Designing a minibinder for the bS18 alanine N-acetyltransferase

An arginine rises from a strand of the target, [ribosomal protein bS18]-alanine N-acetyltransferase from Bacillota, placing a positive charge among glutamates and beside a hydrophobic patch. Facing it is a helical minibinder of 92 residues. Structures and outcomes here are computed rather than measured, with each substitution judged by how its predicted interface rates.

Target sequence: MNYRLTPMERAHLPQAAELERQCFSDPWTEAQLAGELDNELLSLSAAVGEDGTVLGYAEVRVILDEGTLERIAVAPRYRRQGIAEALLDAYIQYGREHLAFLTLEVRAGNAPAIALYEKLGFREVGRRKNYYRAEHEDALLMTVEFDRHG

Starting binder: MSLEEAAGKFSPSQLRDFARILLRFLPFEVRVEVGLPAPGMDLKAMVEYYEKSPKLQPYKEVILKVAEVLIRLGGKLKSSEEFVEEVEKALQ

Backbone model:
């Protein structure tokens, strides 16, 4: 499906909340997403099909020159079409111009996600034991560093 | 302001802003081990998570000063630059 990346807007929130229910065991609600959209330190981006379908979204927090990927979701139906990679690449391009690094936390057993992050230049910098308590699973901390402009 | 008052004043998203800013003022190795609290934790759970960390005990005074600034000014400031600047002043 053809799609474009766009800043998330309020019209996208009902579908983003449905994505949350499809992707996560502890989904964010539409009200929580609206609160994220109102936060000036957050950047939310959506992948939107030509018909207006929200195929995926990502959320990055920026504190000065430090970026954190807080959430990324792609609808199960639209996976394996490069949507997560496209969302991340947009933030990596932003980071090359504006950030010292972009960091994330990922389940240690999520090999497909880890492989994608490594492809995009992220490297493991730490591990937090039993961070995902329901899954009894460690989190890996992964970071991509950029050349800073001073 | 008490933690209970802060929990009612700030959204979960804002509380994660404060946590991320606070971690910036800790050494990298501490920052990596402690990290950001899991999504969905309320303020009380976040405080308990950080209070249980042995790595944070040497930095308790810094943490309290940073938390005070963020709680006092968090509703008044709009940019991360402003937050960091006020914290830096408080730590001098």
């Amino acid at each position: 499906m053809n799609y474009r990346l766009t800043p998330m807007e309020r019209a996208h929130l009902p579908q983003a909340a449905e994505l949350e229910r499809q992707c996560f065991s502890d989904p964010w609600t539409e009200a929580q997403l609206a609160g994220e959209l109102d936060n000036e330190l957050l950047s939310l981006s959506a992948a939107v099909g030509e018909d207006g379908t929200v195929l995926g979204y990502a959320e990055v927090r920026v504190i000065l020159d430090e970026g954190t990927l807080e959430r990324i979701a792609v609808a199960p139906r639209y996976r394996r079409q490069g949507i997560a990679e496209a969302l991340l690449d947009a933030y990596i391009q932003y980071g090359r111009e504006h950030l010292a690094f972009l960091t994330l936390e990922v389940r240690a057993g999520n090999a497909p996600a880890i492989a994608l992050y490594e492809k995009l230049g992220f490297r493991e910098v730490g591990r937090r034991k039993n961070y995902y308590r329901a899954e009894h699973e460690d989190a890996l901390l992964m970071t991509v560093e950029f050349d800073r402009h001073g | 302001m008490s933690l209970e008052e802060a929990a009612g004043k700030f959204s979960p998203s804002q509380l994660r802003d404060f946590a991320r800013i606070l971690l910036r003022f800790l050494p990298f190795e501490v920052r990596v081990e402690v990290g950001l609290p899991a999504p969905g934790m309320d303020l009380k759970a976040m405080v308990e998570y950080y209070e249980k960390s042995p790595k944070l005990q040497p930095y308790k005074e810094v943490i309290l000063k940073v938390a005070e600034v963020l709680i006092r000014l968090g509703g008044k400031l709009k940019s991360s630059e402003e937050f960091v600047e006020e914290v830096e002043k408080a730590l001098q």

That arginine is Arg61, and the patch comprises target Leu41, Ile63 and Leu64. Binder helices 1 and 5 cover this area, while helix 2 and the following loop reach toward target Arg128, Tyr131 and Leu141. Each candidate is made from the parent sequence, the best design so far, and replaces it only by scoring above it.

Problem: What does S80L do in binder helix 5?

Solution: It scores far below the parent sequence. Ser80 nestles against target Leu41 and Ile63 and hydrogen-bonds to the backbone of Leu64. The leucine candidate has no reliable predicted placement, so added bulk and the missing hydroxyl are only inferred causes.

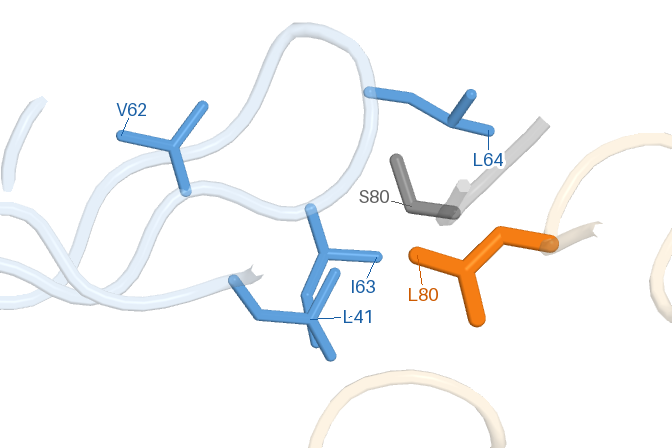
S80L, with the old side chain gray, the new one orange, and target Leu41, Val62, Ile63 and Leu64 blue. Each close-up shows one of several predicted models, with close polar atoms joined by dashes; some don't hold up in repeat predictions, and the text doesn't count them.

Problem: How does S80Y fare at the same position?

Solution: This candidate also falls far below the parent sequence, and its docking is uncertain. Tyrosine has a hydroxyl, but carries it beyond a large ring, probably too far out to replace serine's bond to the target backbone.

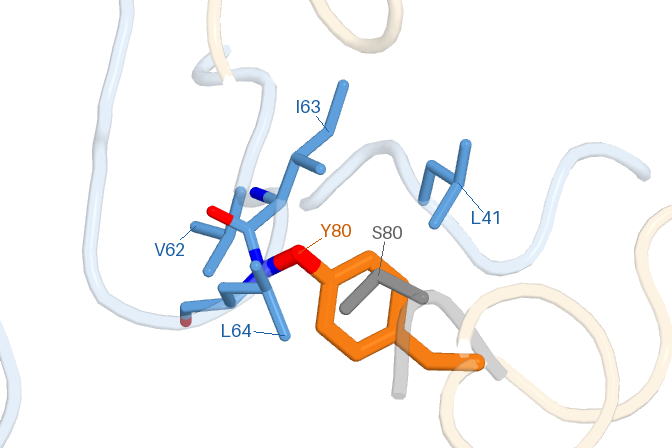
S80Y beside target Leu41, Val62, Ile63 and Leu64.

Problem: What follows from D17I in binder helix 1?

Solution: The score drops far below that of the parent sequence. Asp17 forms a salt bridge with target Arg61, hydrogen-bonds to Asn39 and touches Leu41. Isoleucine can make neither polar interaction, which may explain why no dependable complex emerges.

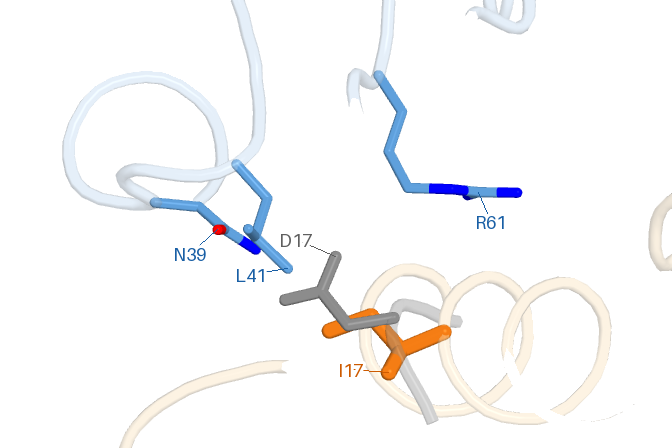
D17I with target Asn39, Leu41 and Arg61.

Problem: How does G35Q+P37V, in the binder loop after helix 2, compare?

Solution: It scores about level with the parent sequence and is not kept. Gly35 only grazes target Arg128, whereas Gln35 rests on Leu141. Pro37 has no lasting contact, but Val37 makes a backbone hydrogen bond to target Tyr131, against which binder Leu36 now packs. The extra contacts bring no evident benefit.

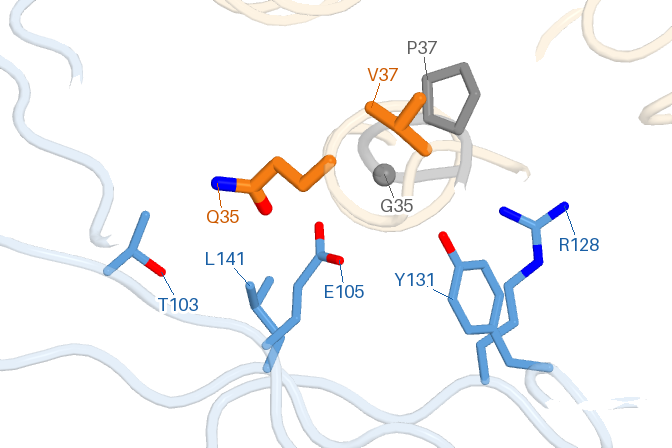
G35Q+P37V near target Arg128, Tyr131 and Leu141.

Problem: What about V34K in the same loop?

Solution: The candidate scores far below the parent sequence and cannot be placed with confidence. Val34 makes a backbone hydrogen bond to target Arg128. Lysine could in principle keep that bond, but its positive charge may be unwelcome beside the arginine.

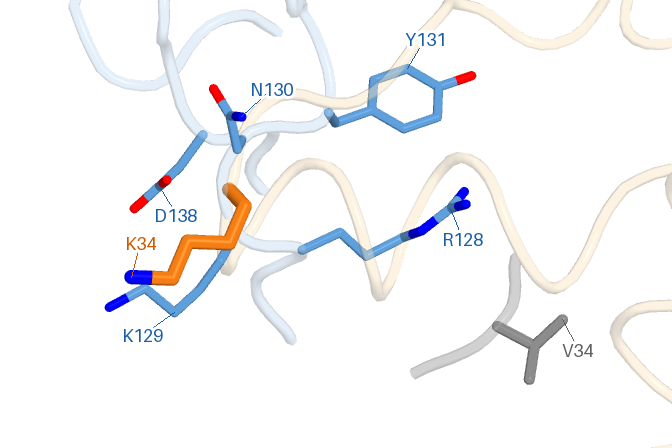
V34K laid onto the parent's pose, near target Arg128, Lys129 and Tyr131.

Problem: Where does I21V, in binder helix 1, rank?

Solution: Above the parent sequence, so it is carried forward. Isoleucine and valine both lean on target Ile63. Valine is one carbon smaller and might fit more easily, but the contacts do not explain the gain.

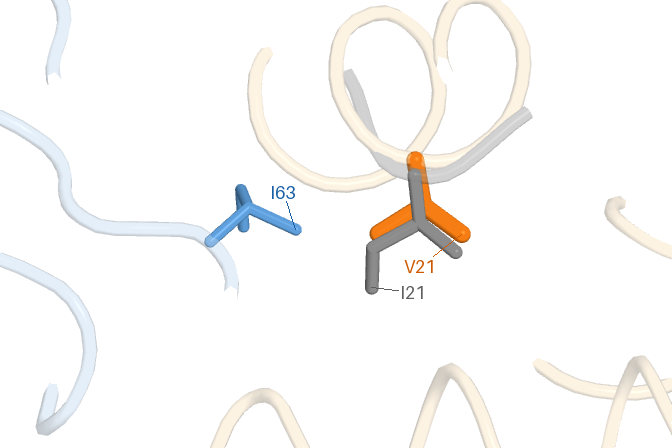
I21V against target Ile63.

Problem: What happens with V32D+S80V, in binder helices 2 and 5?

Solution: The pair scores far below the parent sequence, with no trustworthy arrangement. Val32 lightly brushes target Val125, Arg128 and Leu141, a partly hydrophobic setting that may disfavor aspartate. Valine at position 80 lacks the hydroxyl that bonds to target Leu64. Either substitution, or both, could be responsible.

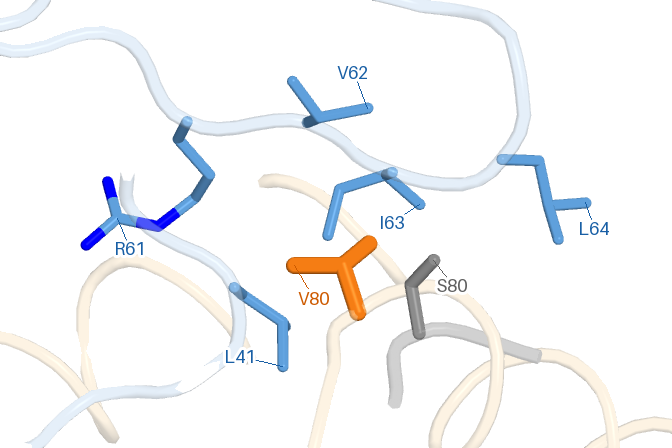
S80V laid onto the parent's pose, with target Leu41, Ile63 and Leu64.

Problem: How does L23Q+F28M, in binder helices 1 and 2, perform?

Solution: It scores above the parent sequence and replaces it. Neither old residue contacts the target consistently. Now Met28 lies against target Phe101, a good partner for a flexible nonpolar chain, and Gln23 just reaches Glu105. Elsewhere, binder Arg20 gains packing with target Ile63, and binder Val32 with target Arg127. Target Arg128 gains a hydrogen bond to binder Tyr49 and loses one to Val34. Neither substitution can be credited alone.

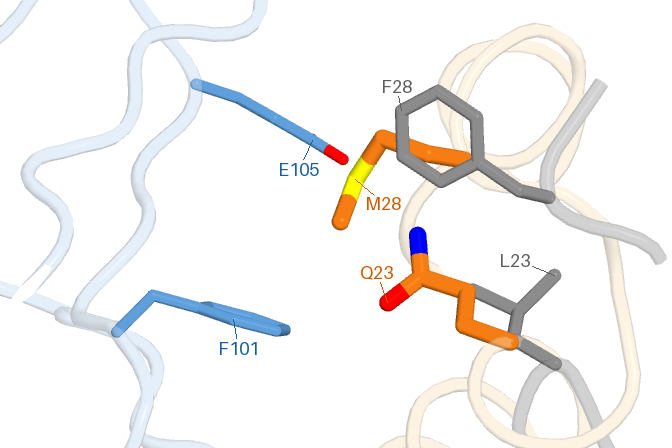
L23Q+F28M with target Phe101 and Glu105.

Problem: What is the effect of S13W in binder helix 1?

Solution: It lands far below the parent sequence. Ser13 hydrogen-bonds to target Glu36 and Asn39 and has a backbone hydrogen bond with Arg61. The new complex is too uncertain to read, but tryptophan plausibly crowds this polar cluster.

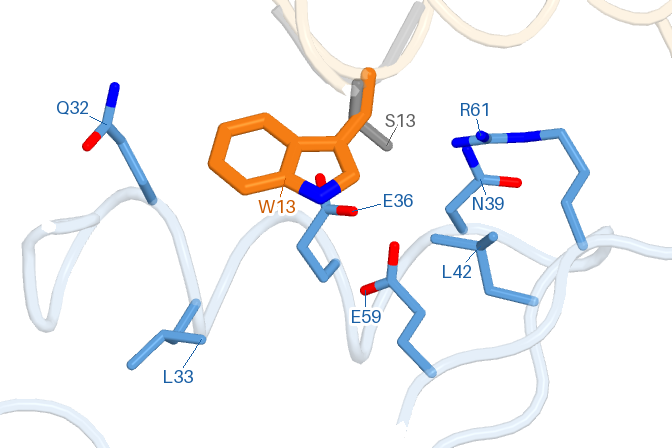
S13W laid onto the parent's pose, among target Glu36, Asn39 and Arg61.

Problem: And L36M, in the binder loop after helix 2?

Solution: The candidate roughly ties with the parent sequence, so leucine stays. Leu36 has a backbone hydrogen bond to target Tyr131, while Met36 merely skims Glu105 and Tyr131. That bond appears dispensable here.

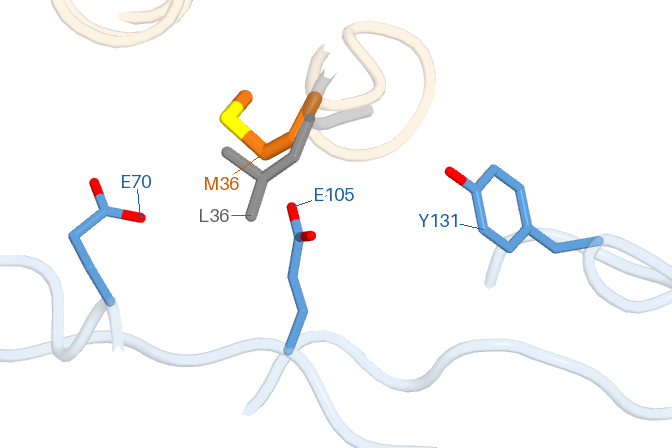
L36M near target Glu70, Glu105 and Tyr131.

Problem: What comes of L77Y, in the binder loop before helix 5?

Solution: It scores above the parent sequence and is kept. Both residues sit against target Leu41, though tyrosine offers a broader face. Binder Val32 also gains a backbone hydrogen bond to target Arg128, so the benefit may be partly indirect.

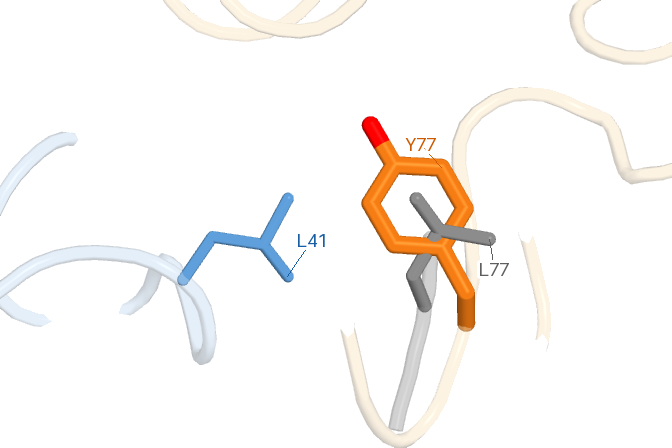
L77Y beside target Leu41.

Problem: How does R24Y, in binder helix 1, compare?

Solution: This candidate ranks above the parent sequence and takes its place. Arg24 contacts target Leu64 and Glu66 and forms salt bridges with Asp65 and Glu66. Tyr24 gives up the bridges but spreads across Ile63, Leu64 and Glu66. Covering the hydrophobic patch may be worth more than pairing those charges.

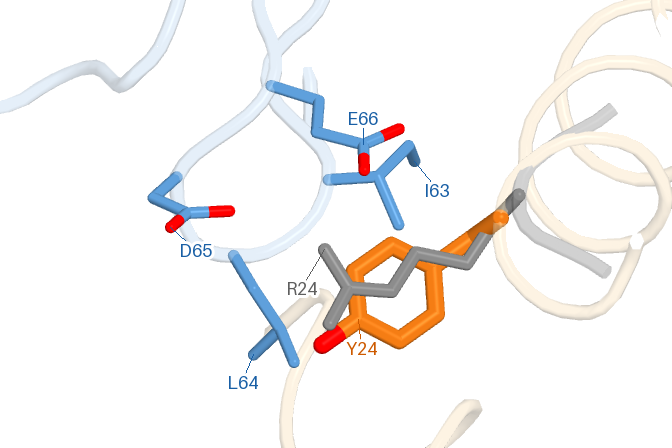
R24Y with target Ile63, Leu64, Asp65 and Glu66.

Problem: What does D17Q do in the same helix?

Solution: It scores far below the parent sequence. Gln17 touches and hydrogen-bonds to target Arg61, but aspartate's salt bridge is gone, along with its contacts to Asn39 and Leu41. Binder Ser13 also loses its bond to target Asn39, and binder Arg20 leaves target Ile63 and the like charge of Arg61. Together with D17I, this suggests a need for a short, negatively charged side chain.

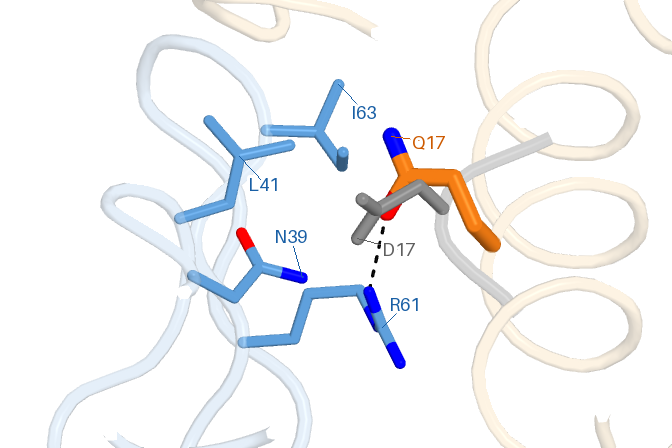
D17Q among target Asn39, Leu41, Arg61 and Ile63.

Problem: Where does E81H, in binder helix 5, stand?

Solution: About even with the parent sequence, so Glu81 remains. Both side chains rest on target Leu64, a contact that does not seem to need a negative charge.

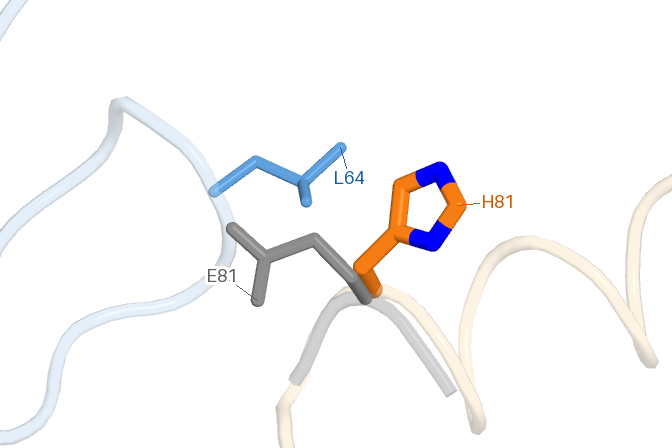
E81H against target Leu64.

Problem: How does Q23F+Y24M fare in binder helix 1?

Solution: It scores on a par with the parent sequence and is not adopted. Neither Gln23 nor Phe23 holds a stable target contact, and Met24 covers target Ile63, Leu64 and Glu66 as tyrosine does, suggesting that a ring is optional. Binder Arg31 gains a backbone hydrogen bond to target Arg128, while binder Arg20 loses contact with target Thr68.

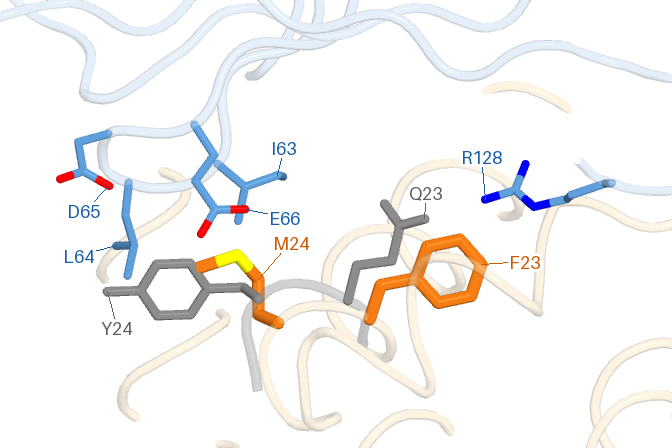
Q23F+Y24M with target Ile63, Leu64, Glu66 and Arg128.

The best design overall carries I21V+L23Q+R24Y+F28M+L77Y. It scores far above the starting binder, and its interface is predicted with confidence.

Final binder: MSLEEAAGKFSPSQLRDFARVLQYFLPMEVRVEVGLPAPGMDLKAMVEYYEKSPKLQPYKEVILKVAEVLIRLGGKYKSSEEFVEEVEKALQ

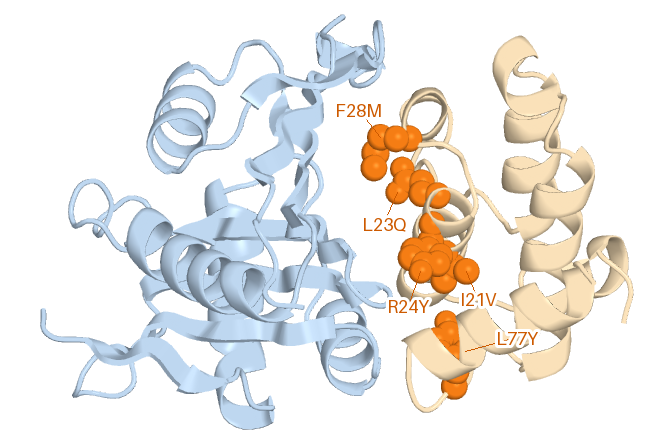
The final complex, with the target pale blue, the binder pale orange, and side chains that differ from the start as orange spheres.

The predictions favor a binder that pairs short polar side chains with broad hydrophobic cover. Binder Asp17 meets target Arg61 and Asn39, binder Ser13 bonds to target Glu36 and Asn39, and binder Ser80 reaches the backbone of target Leu64. Binder Arg16, Arg20 and Arg31 pair with target glutamates, though no candidate tests them.

Over the target's Leu41, Ile63 and Leu64, the favored binder has a compact valine at position 21, tyrosine at 77, and a large uncharged residue at 24, either tyrosine or perhaps methionine. Its Met28, favored in combination with Gln23, extends the interface to target Phe101, while its Val32 and Val34 make backbone hydrogen bonds with target Arg128. Binder positions 35 to 37 and 81 tolerate the substitutions tried. The predictions argue against bulk at 13 or 80, loss of the aspartate at 17, and lysine at 34.